# Side-chain swaps in a nanobody against a putative pterin-4-alpha-carbinolamine dehydratase

The target is a putative pterin-4-alpha-carbinolamine dehydratase from Pseudomonadota.

Target sequence: MIHKLTSEERATQIAALHGWQAATGRDAIQRQFKFADFNEAFGFMTRVAIKAQEMDHHPEWFNVYDKVEITLSTHEANGVTERDIRLAAFIDSITA

Starting nanobody, numbered sequentially along the chain: QVQLVESGGGLVQAGGSLRLSCAASGSISSLNARGWYRQAPGKQRELVATINIRGDAYYADSVKGRFTISRDNAKNTVYLQMNSLKPEDTAVYYCRHVQFYGAEMSDYWGQGTQVTVSS

In silico complex, binder last:
């Protein structure tokens, strides 16, 4: 059973990640990315999409050419779960 | 695998200071954080402080301003400087190391070190 992380679990698990912050006004984490050009941004999104489908856990995201904003939250838990943290960790592992 | 060795606990009078150390060895990922938890008799274990590889720290409200967490990445060691100690800080203090390889989290705990603050 997937459960919403407690505040302490979030503090511990988010601390291991790079650049993810709490979203304002909802139980979610966000990170913004900037790439050299659109090809790099889209390639990054493609790698994330493949992993997201493998995990059956998909991000909320927005892209304008070299910029990507990713928001992670788990609908059925109404908040951040270990699924969000695992996807965030993967995303960090493929970015500098 | 990661192994953690804690040191620095002991008995101290209220108002005193102690410094805990947590040295890690083994396969350390670049996506990691380490922290200190404490558990007093009859209470649930609680988070005290965490620090990421960049040195960004988080503190529980009960220890803000009195405790400072730091890390020496060359020695793979995390320190907790505990000042202005109070009897309610008495607990077993545990080092915790969390790291990620890709999407996979690994979670390691030390064996604990006793801190006793007498009034």
């Amino acid at each position: 059973m997937i459960h919403k992380l407690t505040s302490e679990e979030r503090a511990t698990q988010i601390a291991a990640l790079h650049g993810w912050q709490a979203a304002t006004g909802r139980d979610a984490i966000q990170r913004q990315f900037k790439f050299a050009d659109f090809n790099e941004a889209f390639g990054f999104m493609t790698r994330v999409a493949i992993k997201a489908q493998e995990m059956d856990h998909h991000p909320e995201w927005f892209n304008v050419y070299d910029k990507v904003e990713i928001t992670l939250s788990t609908h059925e838990a109404n908040g951040v779960t270990e699924r969000d943290i695992r996807l965030a960790a993967f995303i960090d592992s493929i970015t500098a | 695998q990661v192994q953690l060795v804690e040191s620095g606990g002991g008995l101290v009078q209220a108002g005193g200071s102690l410094r805990l150390s947590c040295a890690a060895s083994g396969s350390i990922s670049s996506l990691n954080a380490r922290g200190w938890y404490r558990q007093a008799p009859g209470k649930q274990r609680e988070l005290v402080a965490t620090i990421n590889i960049r040195g960004d720290a988080y503190y529980a409200d009960s220890v803000k301003g009195r405790f400072t967490i730091s890390r020496d990445n060359a020695k793979n060691t995390v320190y907790l400087q505990m000042n202005s100690l109070k009897p309610e800080d008495t607990a077993v203090y545990y080092c915790r190391h969390v790291q990620f390889y890709g999407a996979e989290m690994s979670d390691y705990w030390g064996q604990g070190t006793q801190v006793t603050v007498s009034s």

All structures here are computed, and each swap's effect on binding is predicted rather than measured.

Round 1. T50Q, in CDR2, leaves predicted binding essentially unchanged. The binder's Thr50 only grazes target Ala11, Thr12 and Ala15, whereas the longer glutamine hydrogen-bonds to the backbone of Ala11. Binder Tyr37 also gains a hydrogen bond to target Glu8, but binder Tyr58 loses its packing against Ala11. These gains and losses may cancel, and the starting design remains the parent sequence.

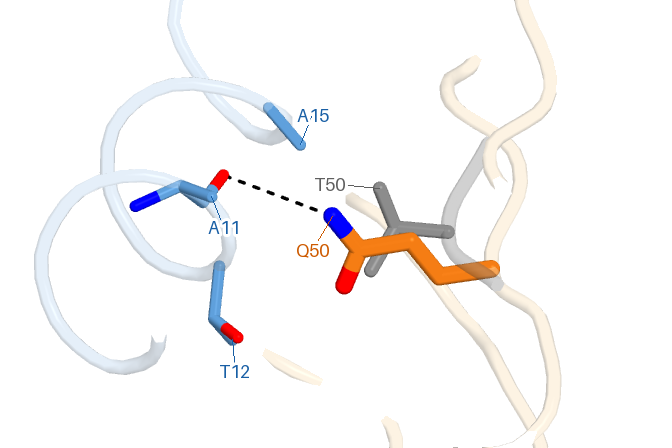
T50Q beside target Ala11, Thr12 and Ala15, with the old side chain in gray, the new one in orange and target residues in blue. Throughout, dashed lines are the polar contacts of just the one model drawn; the text goes by what most predictions agree on, which may be fewer bonds.

Round 2. With G102T, in CDR3, the design ranks far worse. The binder's Gly102 lies lightly against Ala89, Phe90 and Ser93 on a target helix, and the threonine variant cannot be placed reliably on the target. Glycine's sparse contacts need not signal spare room: a branched side chain may crowd the helix or strain the loop. Gly102 stays.

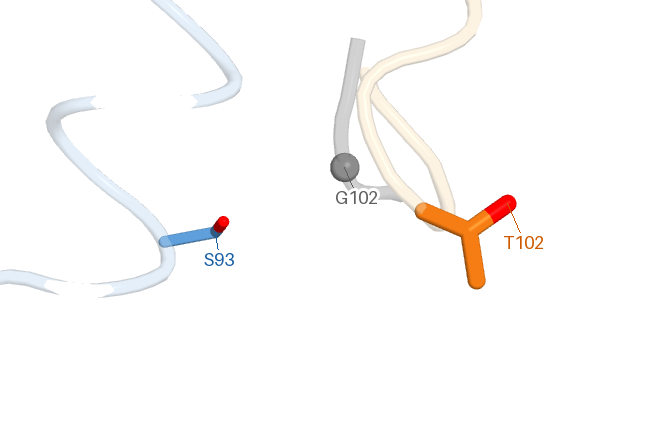
G102T shown with target Ser93.

Round 3. A103Y, also in CDR3, sharply reduces predicted binding. The binder's Ala103 rests against target Arg86, while the tyrosine variant has no dependable bound arrangement. Aromatic rings often stack well on arginine, but a site that suits a methyl group may be too tight for a ring. The swap is dropped.

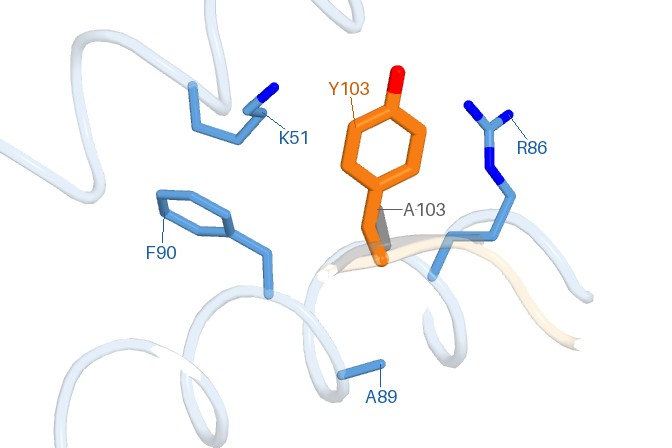
A103Y among target Lys51, Arg86, Ala89 and Phe90.

Round 4. The CDR2 swap R54Y ranks lower than the parent sequence. The binder's Arg54 leans on His18, in a target loop, and with tyrosine the position of the nanobody becomes uncertain. A flexible, charged side chain may follow this loop more easily than a rigid ring does. Arg54 is retained.

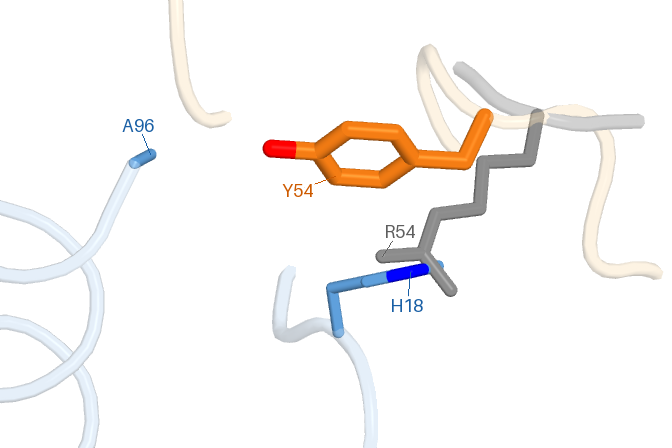
R54Y near target His18 and Ala96.

Round 5. For G102M, predicted binding is reduced. Methionine replaces the CDR3 glycine that skims target Ala89, Phe90 and Ser93, and no trustworthy complex emerges. It is unbranched and flexible, which may be why it costs less than threonine, but it still appears to fit less well than having no side chain. The parent sequence stands.

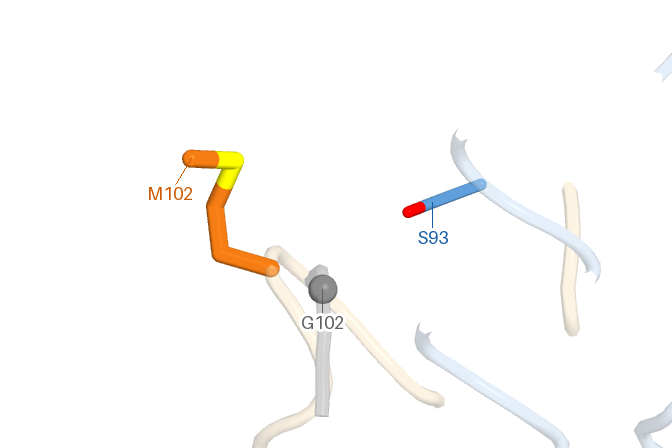
G102M shown with target Ser93.

Round 6. R96F, at the base of CDR3, ranks better. The binder's old arginine and new phenylalanine both lie against target Thr12, and framework Leu47 now reaches that residue too. Meanwhile, binder Tyr37 loses its hydrogen bond to Thr12 and binder Arg54 its contact with target His18. A more nonpolar cover for the threonine's methyl group may help in this setting, although the mixed changes do not establish a cause. This variant becomes the parent sequence.

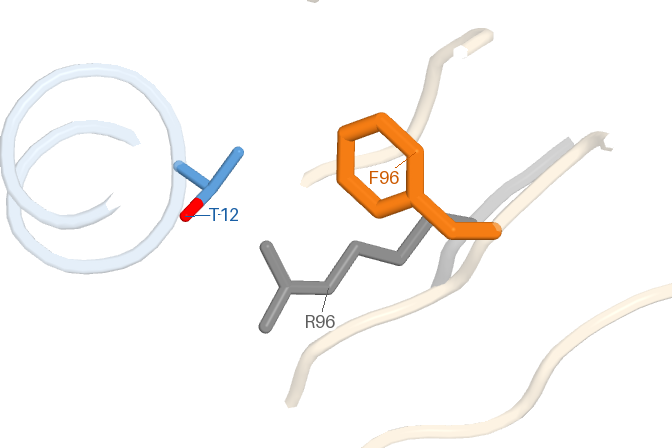
R96F beside target Thr12.

Round 7. T50K ranks far below the new parent sequence. The binder's Thr50 just brushes target Ala11 and Thr12, and with lysine the model settles on no clear binding mode. Since glutamine was tolerated here in the starting design, length alone is an unlikely explanation. A positive charge may be poorly accommodated against this small, uncharged patch. Thr50 is kept.

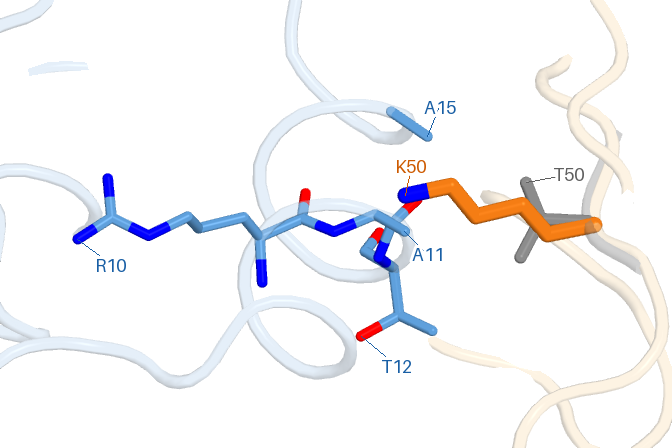
T50K, laid onto the earlier design's pose, with target Arg10, Ala11, Thr12 and Ala15.

Round 8. Predicted binding is greatly reduced by G102D. The CDR3 glycine's light contact with target Ala89, Phe90 and Ser93 gives way to an unreliable placement of the whole binder. Aspartate adds both bulk and a charge that would be costly to bury, though the uncharged replacements show that charge is not needed for a loss here. The swap is discarded.

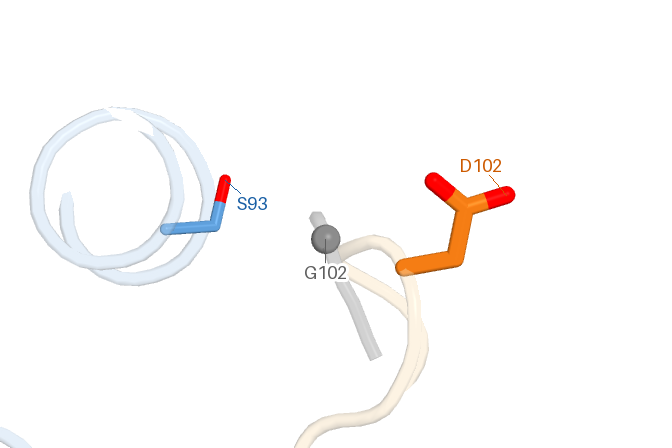
G102D shown with target Ser93.

Round 9. G102S ranks much worse than the parent sequence. Serine is a small addition where the binder's glycine passes target Ala89, Phe90 and Ser93, and it could in principle hydrogen-bond to Ser93, yet no well-defined complex results. Either there is almost no room, or CDR3 needs a backbone conformation that glycine adopts most easily. Glycine remains.

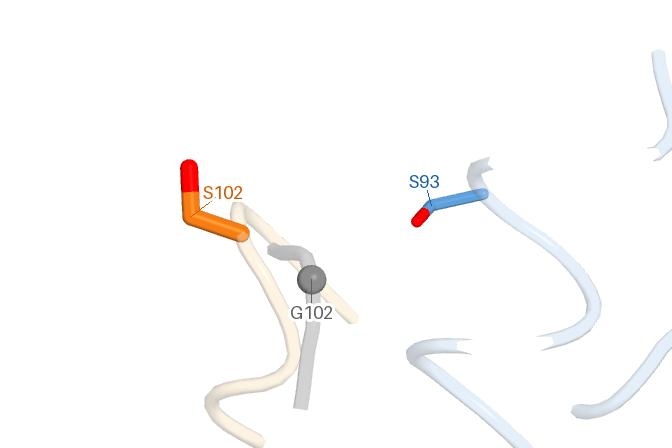
G102S shown with target Ser93.

Round 10. In CDR1, L31I lowers the design's rank. The binder's Leu31 touches target Asp92, whereas isoleucine meets Ala16 and Ser93 instead. Binder Asn52 trades packing against target Ala15 for a hydrogen bond to its backbone, and binder Arg54 regains target His18, but binder Phe100 loses target Leu17. Moving the side-chain branch closer to the backbone may shift the loops enough to loosen that hydrophobic contact. Leu31 is kept.

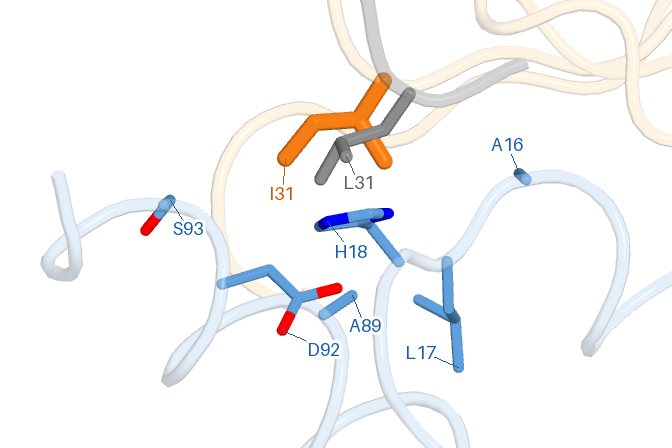
L31I among target Ala16, Leu17, His18, Ala89, Asp92 and Ser93.

Round 11. With F96I, predicted binding is strongly reduced. The binder's Phe96 covers target Thr12, and the isoleucine variant finds no credible position on the target. Hydrophobicity alone is evidently not enough at this CDR3 site. Arginine and phenylalanine both offer reach and a flat end group, which the shorter, branched isoleucine lacks. Phe96 stays in the parent sequence.

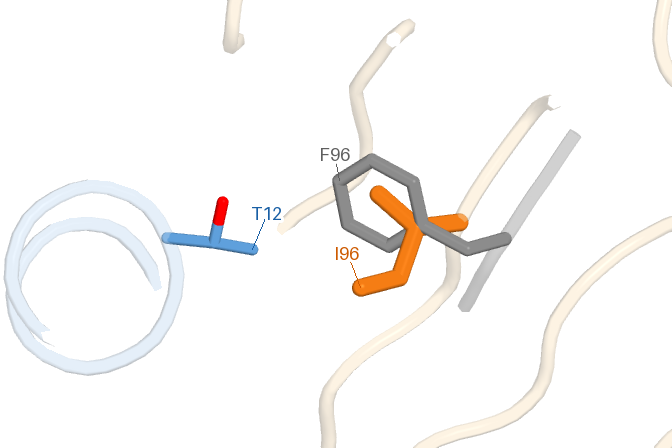
F96I beside target Thr12.

Round 12. N32S, in CDR1, improves predicted binding. The binder's Asn32 makes only glancing contact with target Ala15 and Ala16, while Ser32 forms a backbone-to-backbone hydrogen bond with Ala16. Binder Asn52 exchanges its packing against Ala15 for a hydrogen bond to that residue's backbone, and binder Arg54 returns to target His18. Because serine's bond uses the main chain, the benefit may come from a smaller side chain letting the loop settle against the end of the helix. The new parent sequence carries Ser32 and Phe96.

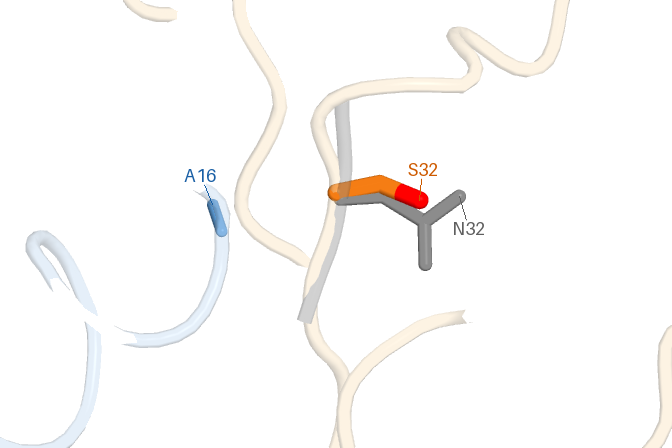
N32S beside target Ala16.

Round 13. S32Y drops the design far down the ranking. The backbone hydrogen bond from binder Ser32 to target Ala16 is replaced by an ill-defined complex. Tyrosine has the same main-chain atoms and also carries a hydroxyl, so its large ring is the likely obstacle to a close approach. Ser32 is retained.

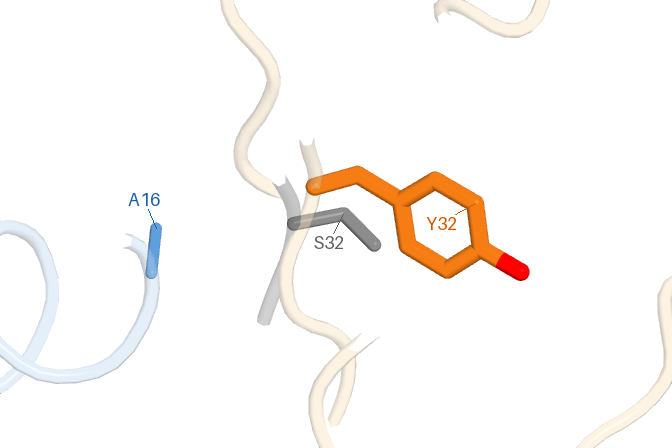
S32Y beside target Ala16.

Round 14. G102I causes a large fall in predicted binding. Where the CDR3 glycine sits close to target Ala89, Phe90 and Ser93, isoleucine might offer a nonpolar partner for Phe90, but the variant cannot be positioned with confidence. Polar, charged and hydrophobic replacements have all fared worse, which points to a constraint of space or backbone shape. The parent sequence keeps Gly102.

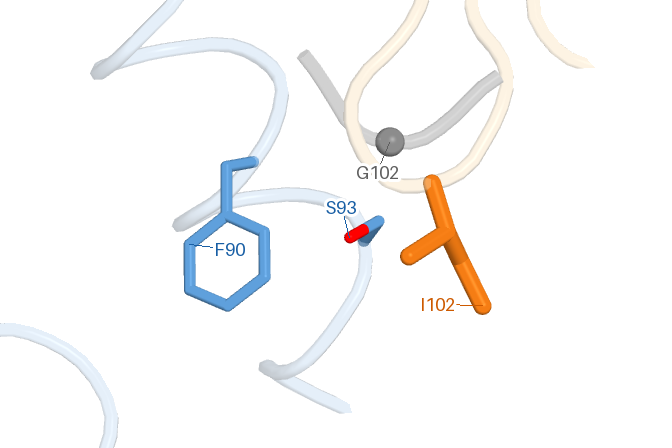
G102I, laid onto the earlier design's pose, with target Phe90 and Ser93.

Round 15. After Y58L, in CDR2, predicted binding is about the same. The binder's Tyr58 lies against target Ala11, which leucine scarcely reaches. Binder Tyr37 gains packing against target Glu8, while binder Arg54 loses a hydrogen bond to the backbone of target Leu17. The ring at position 58 seems to contribute little that cannot be made up elsewhere. With no clear gain, Tyr58 stays.

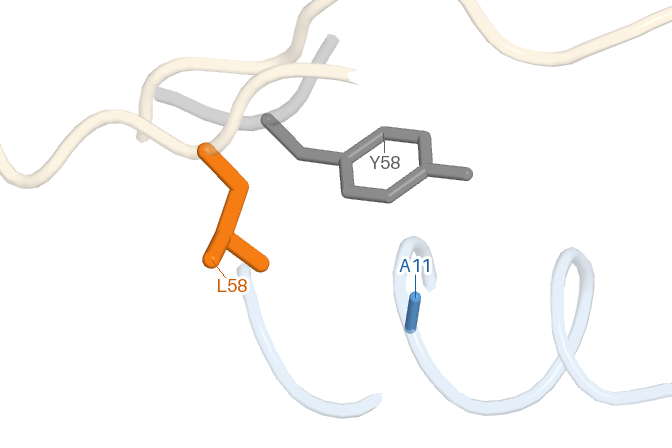
Y58L beside target Ala11.

Round 16. E104I, in CDR3, ranks worse. The binder's Glu104 forms a salt bridge with target Arg86, whereas isoleucine makes no persistent contact with the target. The simplest inference is that the charge pair is useful and a nonpolar side chain finds nothing to replace it with. Glu104 is kept.

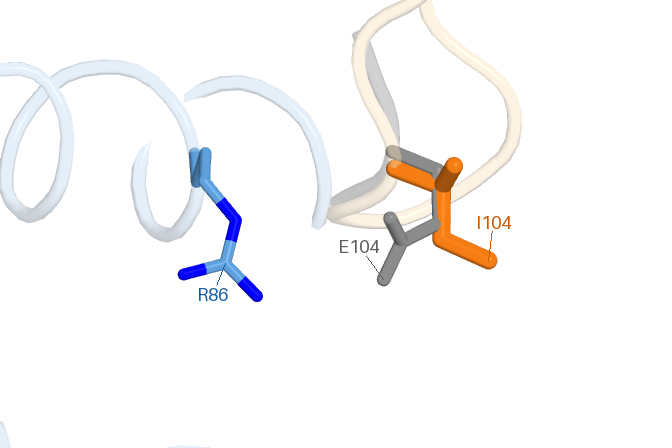
E104I beside target Arg86.

Round 17. Under A103Q, predicted binding is heavily reduced. The binder's Ala103 both nestles against target Arg86 and hydrogen-bonds to it through its own backbone, while the glutamine variant's placement is doubtful. A flexible amide fares as poorly as the aromatic ring did, suggesting that this CDR3 position must stay small to hold the main chain near Arg86. Alanine remains.

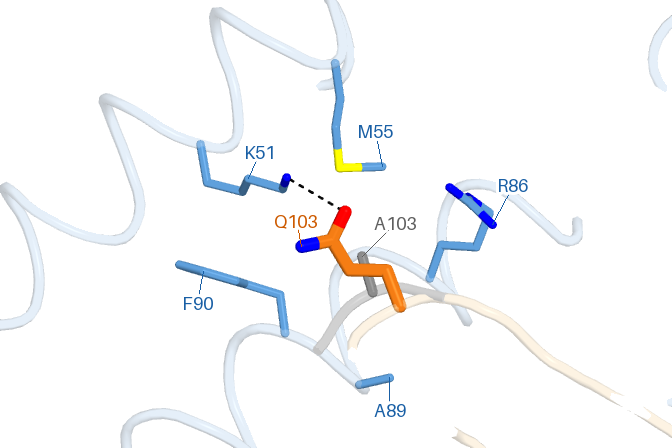
A103Q among target Lys51, Met55, Arg86, Ala89 and Phe90.

Round 18. F96R, which restores the original CDR3 residue, ranks higher than the parent sequence. Like phenylalanine, the binder's Arg96 lies against target Thr12, but it also hydrogen-bonds to the backbone of target Glu9. Binder Tyr37 gains hydrogen bonds to Thr12 and the backbone of target Glu8, and binder Leu47 shifts its packing from those residues to target Ala11. The backbone bond between binder Ser32 and target Ala16 disappears. The polar network may account for the gain. Since phenylalanine ranked higher alongside Asn32, the preference at position 96 appears to depend on the rest of the binder, for reasons the contacts leave unclear. Arg96 is carried forward.

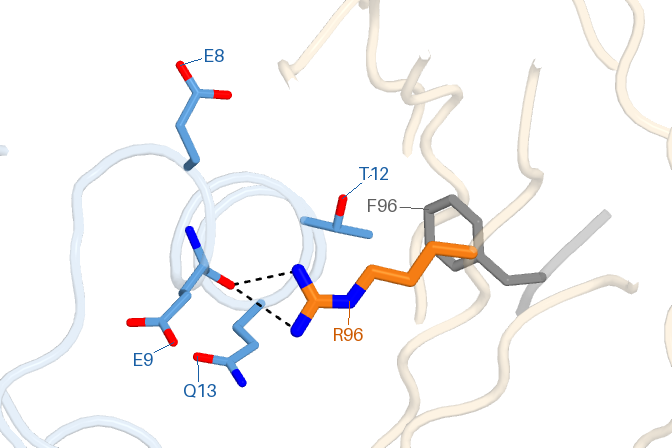
F96R with target Glu8, Glu9, Thr12 and Gln13.

The best design overall is the one from round 18, which ranks far better than the start and has a confidently predicted interface. The swaps at position 96 cancel, leaving N32S as the only difference. Serine therefore earns the credit, though its backbone bond to target Ala16 is absent from the final model and cannot by itself explain the gain.

Final sequence: QVQLVESGGGLVQAGGSLRLSCAASGSISSLSARGWYRQAPGKQRELVATINIRGDAYYADSVKGRFTISRDNAKNTVYLQMNSLKPEDTAVYYCRHVQFYGAEMSDYWGQGTQVTVSS

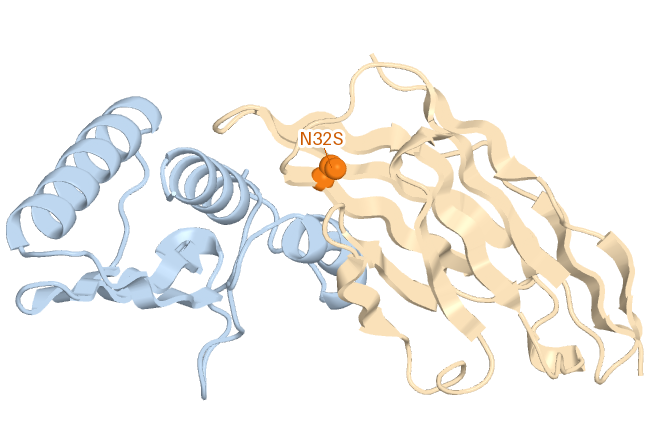
The whole final complex, with the target in pale blue, the binder in pale orange and the side chain that differs from the start as orange spheres.

The predictions favor a binder that fits closely along two helical stretches of the target, Glu8 to Ala16 and Glu82 to Ser93, and reaches the loop at Leu17 and His18. Along the first, target Thr12 is a hub, met by binder Tyr37, Thr50, Arg96 and Val98. Position 96 seems to need a long side chain with a flat end, and arginine is preferred when Ser32 is present. Binder Leu47 meets target Glu8 and Ala11, Ala33 covers target Ala15 and Ala16, and Asn52 and Arg54 hydrogen-bond to the target backbone at Ala15 and Leu17. Small serine is favored at binder position 32.

Toward the second helix, binder Phe100 supplies a hydrophobic bridge across target Ala16, Leu17, Ile85 and Ala89, and Met105 spans target Gln13 and Glu82. Neither was swapped, so their importance rests on the modelled contacts alone. The comparisons favor leucine at binder position 31, against target Ala89 and Asp92, and a CDR3 with glycine at 102, alanine at 103 and glutamate at 104 to pair with target Arg86.

The predictions argue against adding a side chain at binder position 102, enlarging 103 or removing the charge at 104. They also disfavor tyrosine at 32 or 54, isoleucine at 31 or 96, and lysine at 50. Glutamine at 50 and leucine at 58 are tolerated without clear benefit. Above all, they favor keeping side chains small where the binder's loops run close to the target's helices.